# Side-chain replacements in a minibinder against a bacterial HEPN domain protein

The starting design is a 67-residue minibinder that lays two helices against a largely helical target, a bacterial HEPN domain-containing protein.

Target sequence: MKHNDKNKAALIQYRIEQANNTIETVLLLIENDKYNAAVNRIYYGMFYILLAIAVKTGFETSKHQQLIGWFNKTFIKEDILPKRFGKTISQVFKSRQISDYEAFVEFEKKEVLQLFEDMKDFIKTLEEYLKNN

Starting design: QIREVLELFERAYELNRALKRLVRSIREASGSDDDDDDTDDLEDAVDDFMERIFSAIDRELAAALAQ

In silico complex, binder last:
């Protein structure tokens, strides 16, 4: 019981750190013109903070779309978190799929910078939610 | 040291794309995605594997930037 709570808190903190470390990675990739890789890392940074919220609430899944669906249903549809984040995670997930699968699609710097701002907003807001709840 | 971390990301990202294209090729060869739990499981395994690699590289970058 106590041991399980200690492990839960440690895992939440680990996922928060993962998300914040990914911000640094994205900045490096953008600075070095690695835009497709940056989009991949933008998505995963957002995914990591979603995993932190999932751990906090006891929701478990290994499936990316199930996690996103749960997030939208539980937090966006119920107006617990701003509706823009439902759009943000959907857009970034789609962009990540394009980045991973398409050999000749390249993202432009302007697009990636906007996604990066959306990533930072998403992570900051969700981390604050975790601290207050 | 930052350049070494960038090289690791580039190589890991290339591997990620190669593995994802392999999954896509397997899925296309099967001709259907309705009852294709095996290729969905394979894609999840690739994502899980690559996530662990990227996480290790992220930690190395964070350590390098803290210096």
């Amino acid at each position: 019981m106590k041991h399980n709570d200690k492990n839960k808190a440690a895992l939440i903190q680990y996922r928060i750190e993962q998300a914040n470390n990914t911000i640094e990675t994205v900045l490096l990739l953008i600075e070095n013109d690695k835009y497709n890789a940056a989009v991949n890392r933008i998505y995963y940074g957002m995914f990591y903070i979603l995993l932190a919220i999932a751990v906090k609430t006891g929701f478990e899944t290994s499936k990316h779309q199930q996690l996103i669906g749960w997030f939208n249903k539980t937090f966006i549809k119920e107006d617990i978190l701003p509706k823009r984040f439902g759009k943000t995670i959907s857009q970034v997930f789609k962009s990540r799929q394009i980045s991973d699968y398409e050999a000749f699609v390249e993202f432009e710097k302007k697009e990636v910078l906007q996604l990066f701002e959306d990533m930072k907003d998403f992570i900051k807001t969700l981390e604050e939610y975790l601290k207050n709840n | 040291q930052i350049r070494e971390v960038l090289e690791l990301f580039e190589r890991a990202y290339e591997l990620n794309r190669a593995l994802k294209r392999l999954v896509r090729s397997i899925r296309e060869a099967s001709g259907s995605d309705d009852d294709d739990d095996d290729t969905d499981d394979l894609e999840d395994a690739v994502d899980d594997f690559m996530e662990r690699i990227f996480s290790a590289i992220d930690r190395e970058l964070a350590a390098a930037l803290a210096q």

Binder helix 1 runs from the target's L28 and N32, past N36 and N40, to the segment from S99 to A103. Helix 2 returns from the target's K63, across Y44, Y48 and R41, to T25 and E24. All structures and effects described here are computed from a model of the complex, and none is measured. Each round alters the incumbent, the best design so far.

## Helix 1 and the surface around target T25

In round 1, under F9Y and R17H, predicted binding to the target is essentially unaffected. The binder's Y9 keeps the old ring's packing on target T25, hydrogen-bonds to it and reaches L29. H17 gives up arginine's contacts with target A103 but bonds to the backbone of S99, D100 and E102. The changes may be minor or may cancel, and neither is kept.

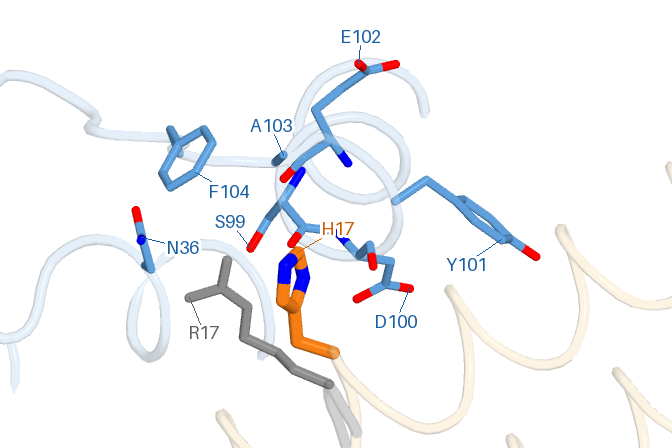
R17H beside target S99, D100, E102 and A103, with the old side chain in gray, the new one in orange and target residues in blue. Here and below, any dashes link polar atoms that lie close in one sampled model; the description keeps to bonds found in a majority of the models.

Introduced into the incumbent in round 2, E10L and L61Y produce a predicted gain in binding, and both are carried forward. Binder L10 still lies against target K34, although the salt bridge is gone. On helix 2, Y61 covers target T25 and L28 as leucine did and extends to E24. The broader ring plausibly suits this stretch of helix, but either replacement could be responsible.

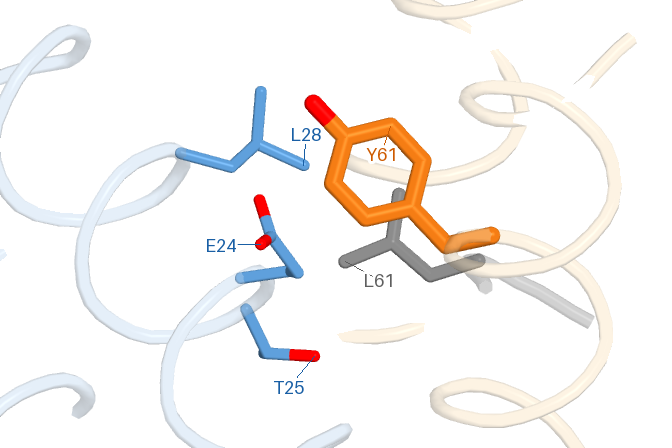
L61Y with target E24, T25 and L28.

Round 3's variant, L6G with R17V, is predicted to be impaired and is set aside. Binder L6 rests on target L28 and N32, whereas glycine only grazes L28. V17 stays against target D100 but cannot make arginine's hydrogen bonds to the backbone of S99 and E102. Both new residues also favor helices less than those they replace, which may add to the cost of lost contact.

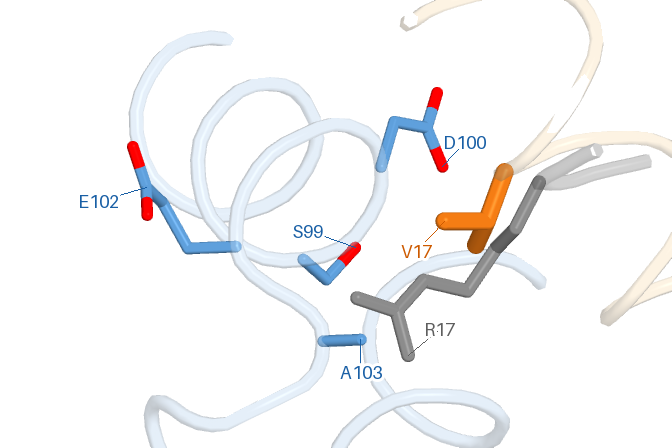
R17V with target S99, D100, E102 and A103.

Under F9H and R52E, in round 4, modelled binding is better, and the pair joins the incumbent. Binder H9 retains the packing on target T25 and adds a hydrogen bond to it. Y9 made such a bond without a net gain, so the bond alone is an incomplete explanation. Binder position 52 has no stable contact before or after, though an acid there may suit the target's R15, with which it pairs in later models.

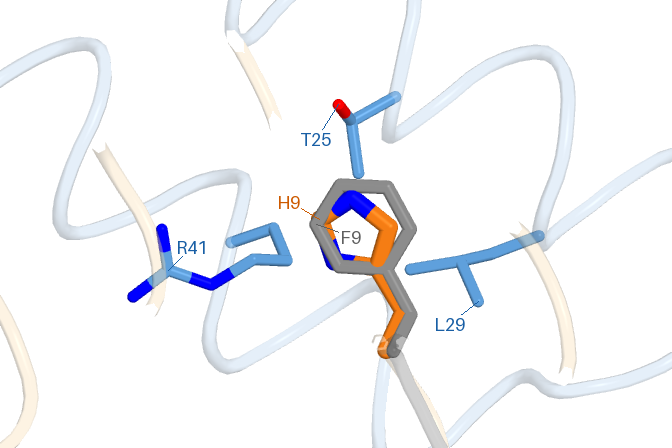
F9H with target T25, L29 and R41.

Round 5 introduces L6K, Y13R and K20E, which produce a large predicted loss and are discarded. The variant cannot be placed reliably, so only the former contacts are known. Binder L6 lies on target L28 and N32, Y13 rests on N36, A37 and N40 while bonding to S99, and K20 pairs with D100. Putting charges at two packing positions and reversing a third charge probably disrupts much of helix 1's fit.

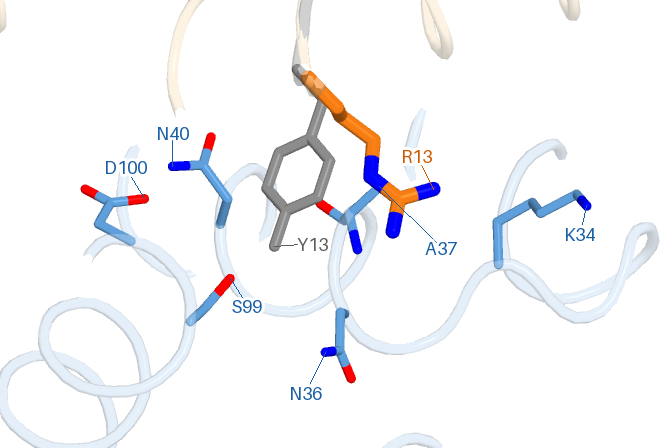
Y13R, laid onto the earlier design's pose, with target N36, A37, N40 and S99.

## The aromatic surfaces at target Y44, Y48 and Y101

In round 6, the variant with I2T and E51M is predicted to bind better and becomes the incumbent. Binder position 2 only brushes target L28 with either side chain. At binder position 51, glutamate packs only against target Y44 in the preceding model, while methionine settles among Y44, F47, Y48 and L51. A flexible, nonpolar chain suits this aromatic pocket and avoids burying a charge, making E51M the likelier contributor.

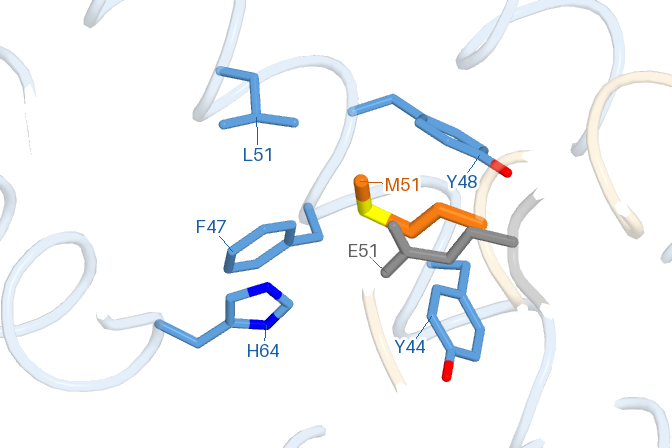
E51M with target Y44, F47, Y48 and L51.

Under R3K and K20R, in round 7, computed binding is about the same, and the incumbent stands. Binder position 3 makes no lasting contact either way. R20 keeps lysine's packing on target D100 and Y101, forms a salt bridge with D100 and hydrogen-bonds to Y44. It also remains near the target's positive R96, which may limit what those bonds are worth.

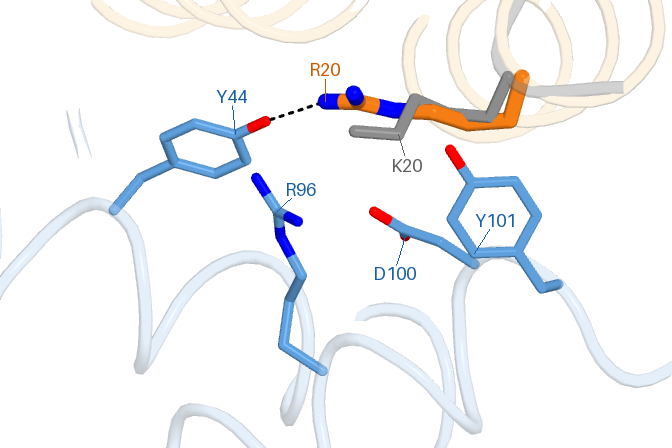
K20R with target Y44, R96, D100 and Y101.

Introduced in round 8, K20G and M51Y weaken predicted binding and are dropped. Binder G20 loses lysine's packing on target D100 and scarcely reaches Y101, while the binder's N16 loses its bond to D100. Y51 keeps methionine's partners and adds a hydrogen bond to target H64. The loss may therefore stem from stripping position 20, although a rigid ring could also fit the pocket less comfortably.

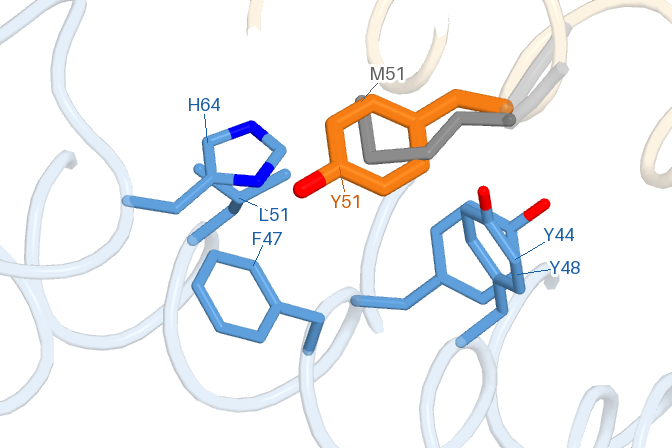
M51Y with target Y44, F47, Y48, L51 and H64.

Round 9's variant, K20R with D48E, is roughly unchanged in predicted binding and is not adopted. Binder R20 again bonds to target Y44 and D100. The longer E48 loses aspartate's hydrogen bond to target H64, but the binder's D47 picks one up, perhaps compensating. Together with round 7, this suggests that lysine and arginine serve about equally at position 20.

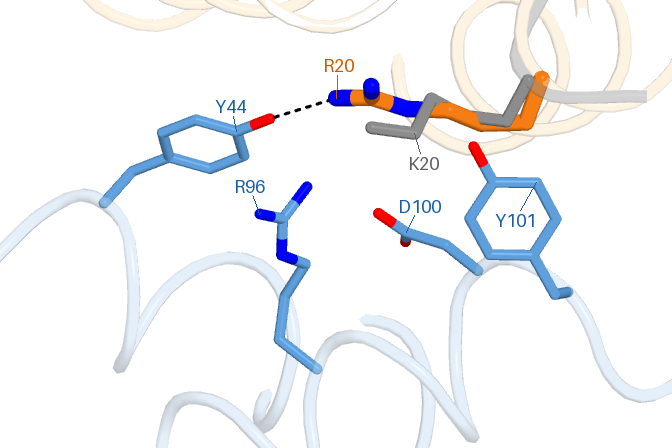
K20R with target Y44, R96, D100 and Y101.

Under Y13L, R17A and K20R, in round 10, predicted binding is worse, and none is retained. Binder L13 still touches target A37 and N40 but loses tyrosine's reach to N36 and its bonds to S99. A17 abandons arginine's contacts with target S99, D100 and E102. R20 behaves much as in the rounds where it was tolerated, so the combined shortening at 13 and 17 is the probable cause.

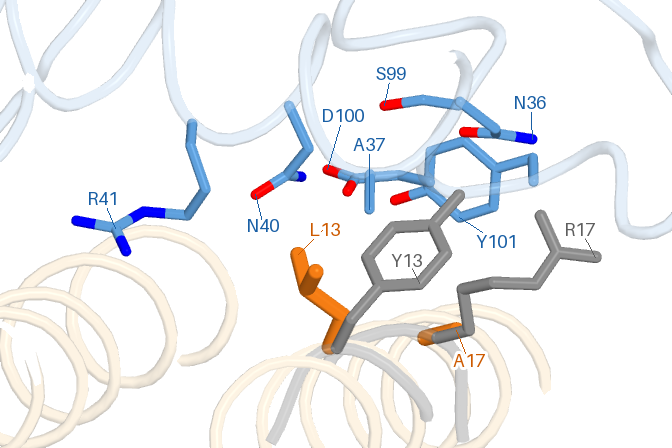
Y13L and R17A with target N36, A37, N40, S99 and D100.

## The patch at target L28 and the flank at R41

In round 11, Y61A and A62V produce a predicted loss, leaving the incumbent in place. Alanine at binder position 61 gives up the ring's packing on target E24, T25 and L28, and the binder's L65 loses E24 too. V62, like the alanine before it, makes only glancing contact with target N21. Read alongside round 2, this points to a need for bulk at position 61.

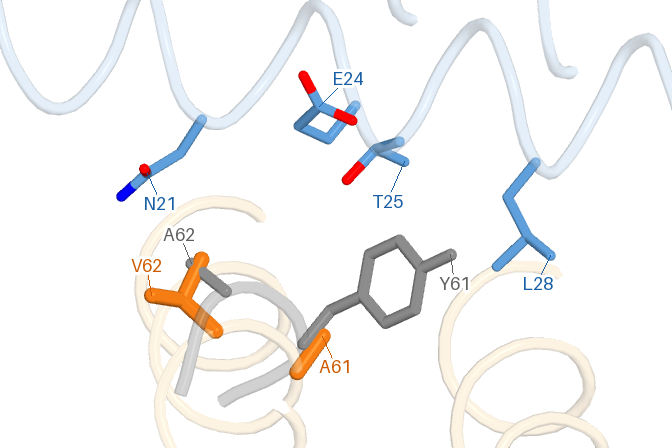
Y61A and A62V with target N21, E24, T25 and L28.

Round 12's variant, with R24E, D48N and F54G, is predicted to bind better, and all three are carried forward. Binder E24 still rests on target Y101 but loses arginine's bond to its backbone. N48 keeps the hydrogen bond to target H64 and adds one to the backbone of S62. G54 surrenders phenylalanine's packing on target N40, R41 and Y44. Removing the ring may let helix 2 settle differently, since binder S55 gains a backbone hydrogen bond with target Y48, but the contacts do not clearly explain the gain.

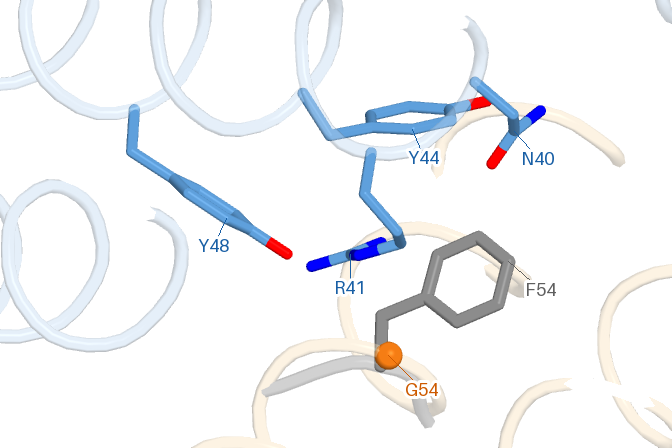
F54G with target N40, R41, Y44 and Y48.

Under T2V and D40N, in round 13, expected binding is little affected, and neither is kept. Binder V2 lies on target L28 just as the similarly shaped threonine now does, so the hydroxyl appears unimportant. Binder position 40 has no consistent partner as either acid or amide.

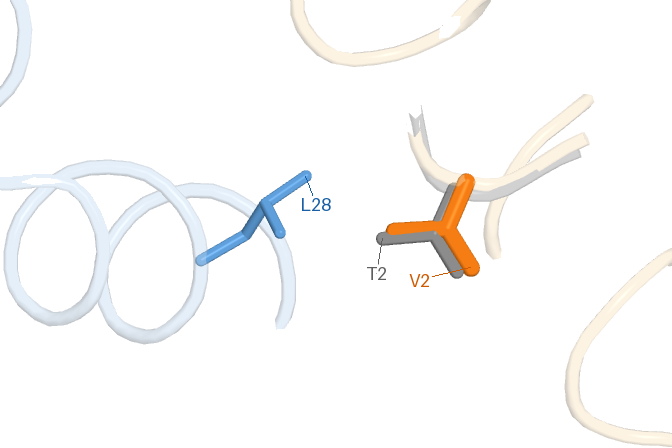
T2V with target L28.

## The polar networks around target D100 and R41

Introduced in round 14, N16K, D47F and M50L produce a large drop in predicted binding and are rejected. Binder K16 trades asparagine's hydrogen bond to target D100 for a salt bridge and bonds to N40, but brings a positive charge near R96. F47 packs among target Y43, Y44, F47 and H64, at the expense of aspartate's salt bridge with R96. Binder position 50 remains marginal to the interface. Crowding and a poorer charge balance around target R96 may outweigh the added packing.

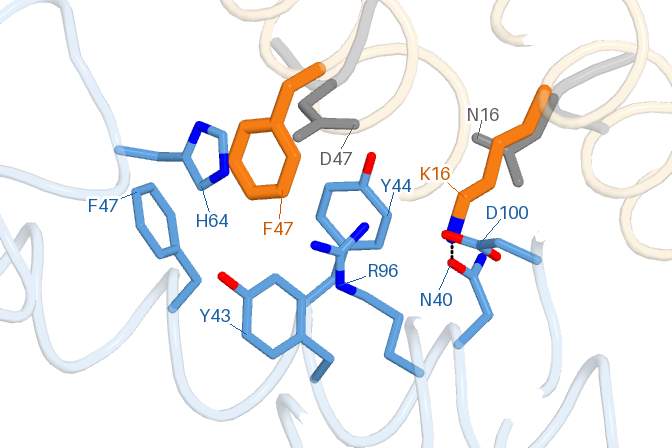
D47F and N16K with target N40, Y43, Y44, F47, H64, R96 and D100.

Round 15's variant, with N16D, R17Q and D47S, shows no clear change in predicted binding, and the incumbent stays. Binder D16 turns from target D100 to bond with N40 and Y44. Q17 loses arginine's contacts, and binder Y13 no longer bonds to target S99. S47 keeps touching target H64 and sheds both the salt bridge with R96 and an unfavorable proximity to D100. These polar contacts thus seem exchangeable, and loss of the R96 bridge alone is unlikely to explain round 14.

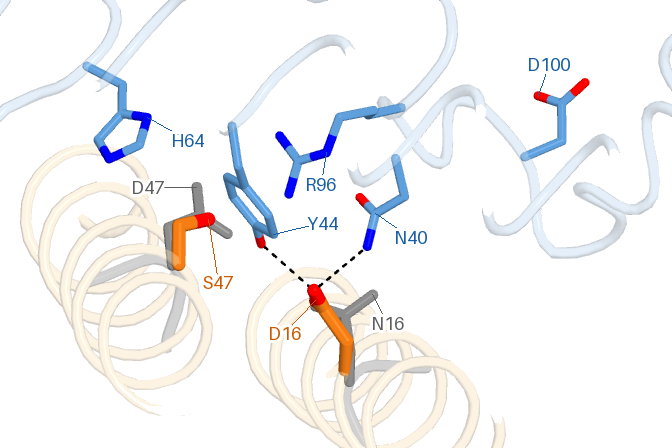
D47S and N16D with target N40, Y44, H64, R96 and D100.

Under N16D and M51E, in round 16, predicted binding is far worse, and both are discarded. Binder D16 again bonds to target N40 and Y44, but now sits close to the like-charged D100 that asparagine bonded to. E51 loses methionine's contact with target L51 and places a carboxylate among Y44, F47 and Y48, albeit with a bond to H64. Since N16D was tolerated in round 15 and methionine accompanied the gain in round 6, the charge in the pocket is the main suspect, though repulsion from D100 may contribute.

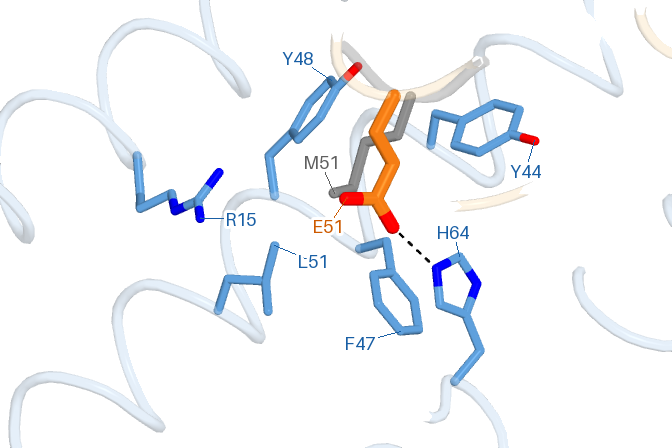
M51E with target Y44, F47, Y48, L51 and H64.

In round 17, R27E and D58L lower predicted binding and are not retained. Binder position 27 loses only a slight contact with target Y101. Binder D58 hydrogen-bonds to target T22 and T25 and forms a salt bridge with R41, whereas leucine merely packs on Q18, N21 and Y48. Leaving those polar groups without their partner probably costs more than the packing returns.

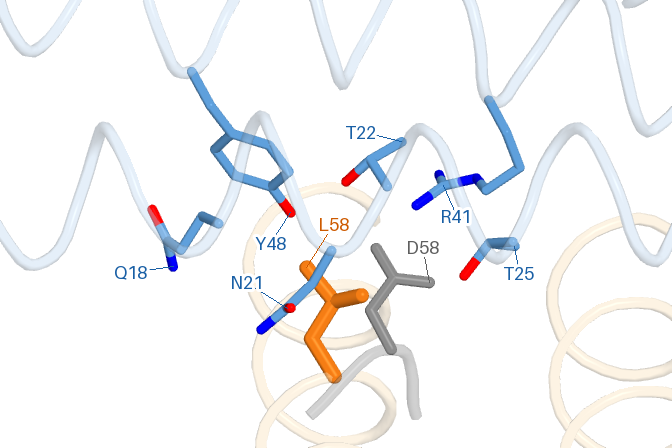
D58L with target Q18, N21, T22, T25, R41 and Y48.

## What the target asks of a binder

The best design overall comes from round 12 and carries I2T, F9H, E10L, R24E, D48N, E51M, R52E, F54G and L61Y. It is predicted to bind far better than the starting design, with a confidently modelled interface.

Final design: QTREVLELHLRAYELNRALKRLVESIREASGSDDDDDDTDDLEDAVDNFMMEIGSAIDREYAAALAQ

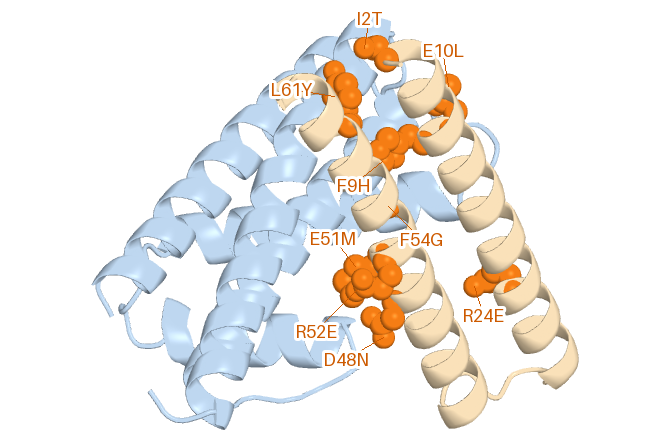
The final complex, with the target in pale blue, the binder in pale orange and side chains that differ from the start as orange spheres.

Because every round combines replacements, preferences at single positions remain inferences. On binder helix 2, the predictions favor methionine at 51 in the pocket of target Y44, F47, Y48 and L51, a broad ring at 61 over E24, T25 and L28, and aspartate at 58 facing T22, T25 and R41. Asparagine at binder position 48 suits the target's S62 and H64, and position 54 needs no large side chain.

On helix 1, they favor leucine at 6 by target N32, histidine at 9 against T25, tyrosine at 13 across N36, A37 and N40, and lysine or arginine at 20 by D100 and Y101. Binder positions 2, 3 and 40 accept conservative changes, and 16, 17 and 47 tolerate some polar alternatives. The predictions argue against a charge at 51, a nonpolar residue at 58, truncation at 6, 13, 20 or 61, and added bulk and positive charge beside the target's R96.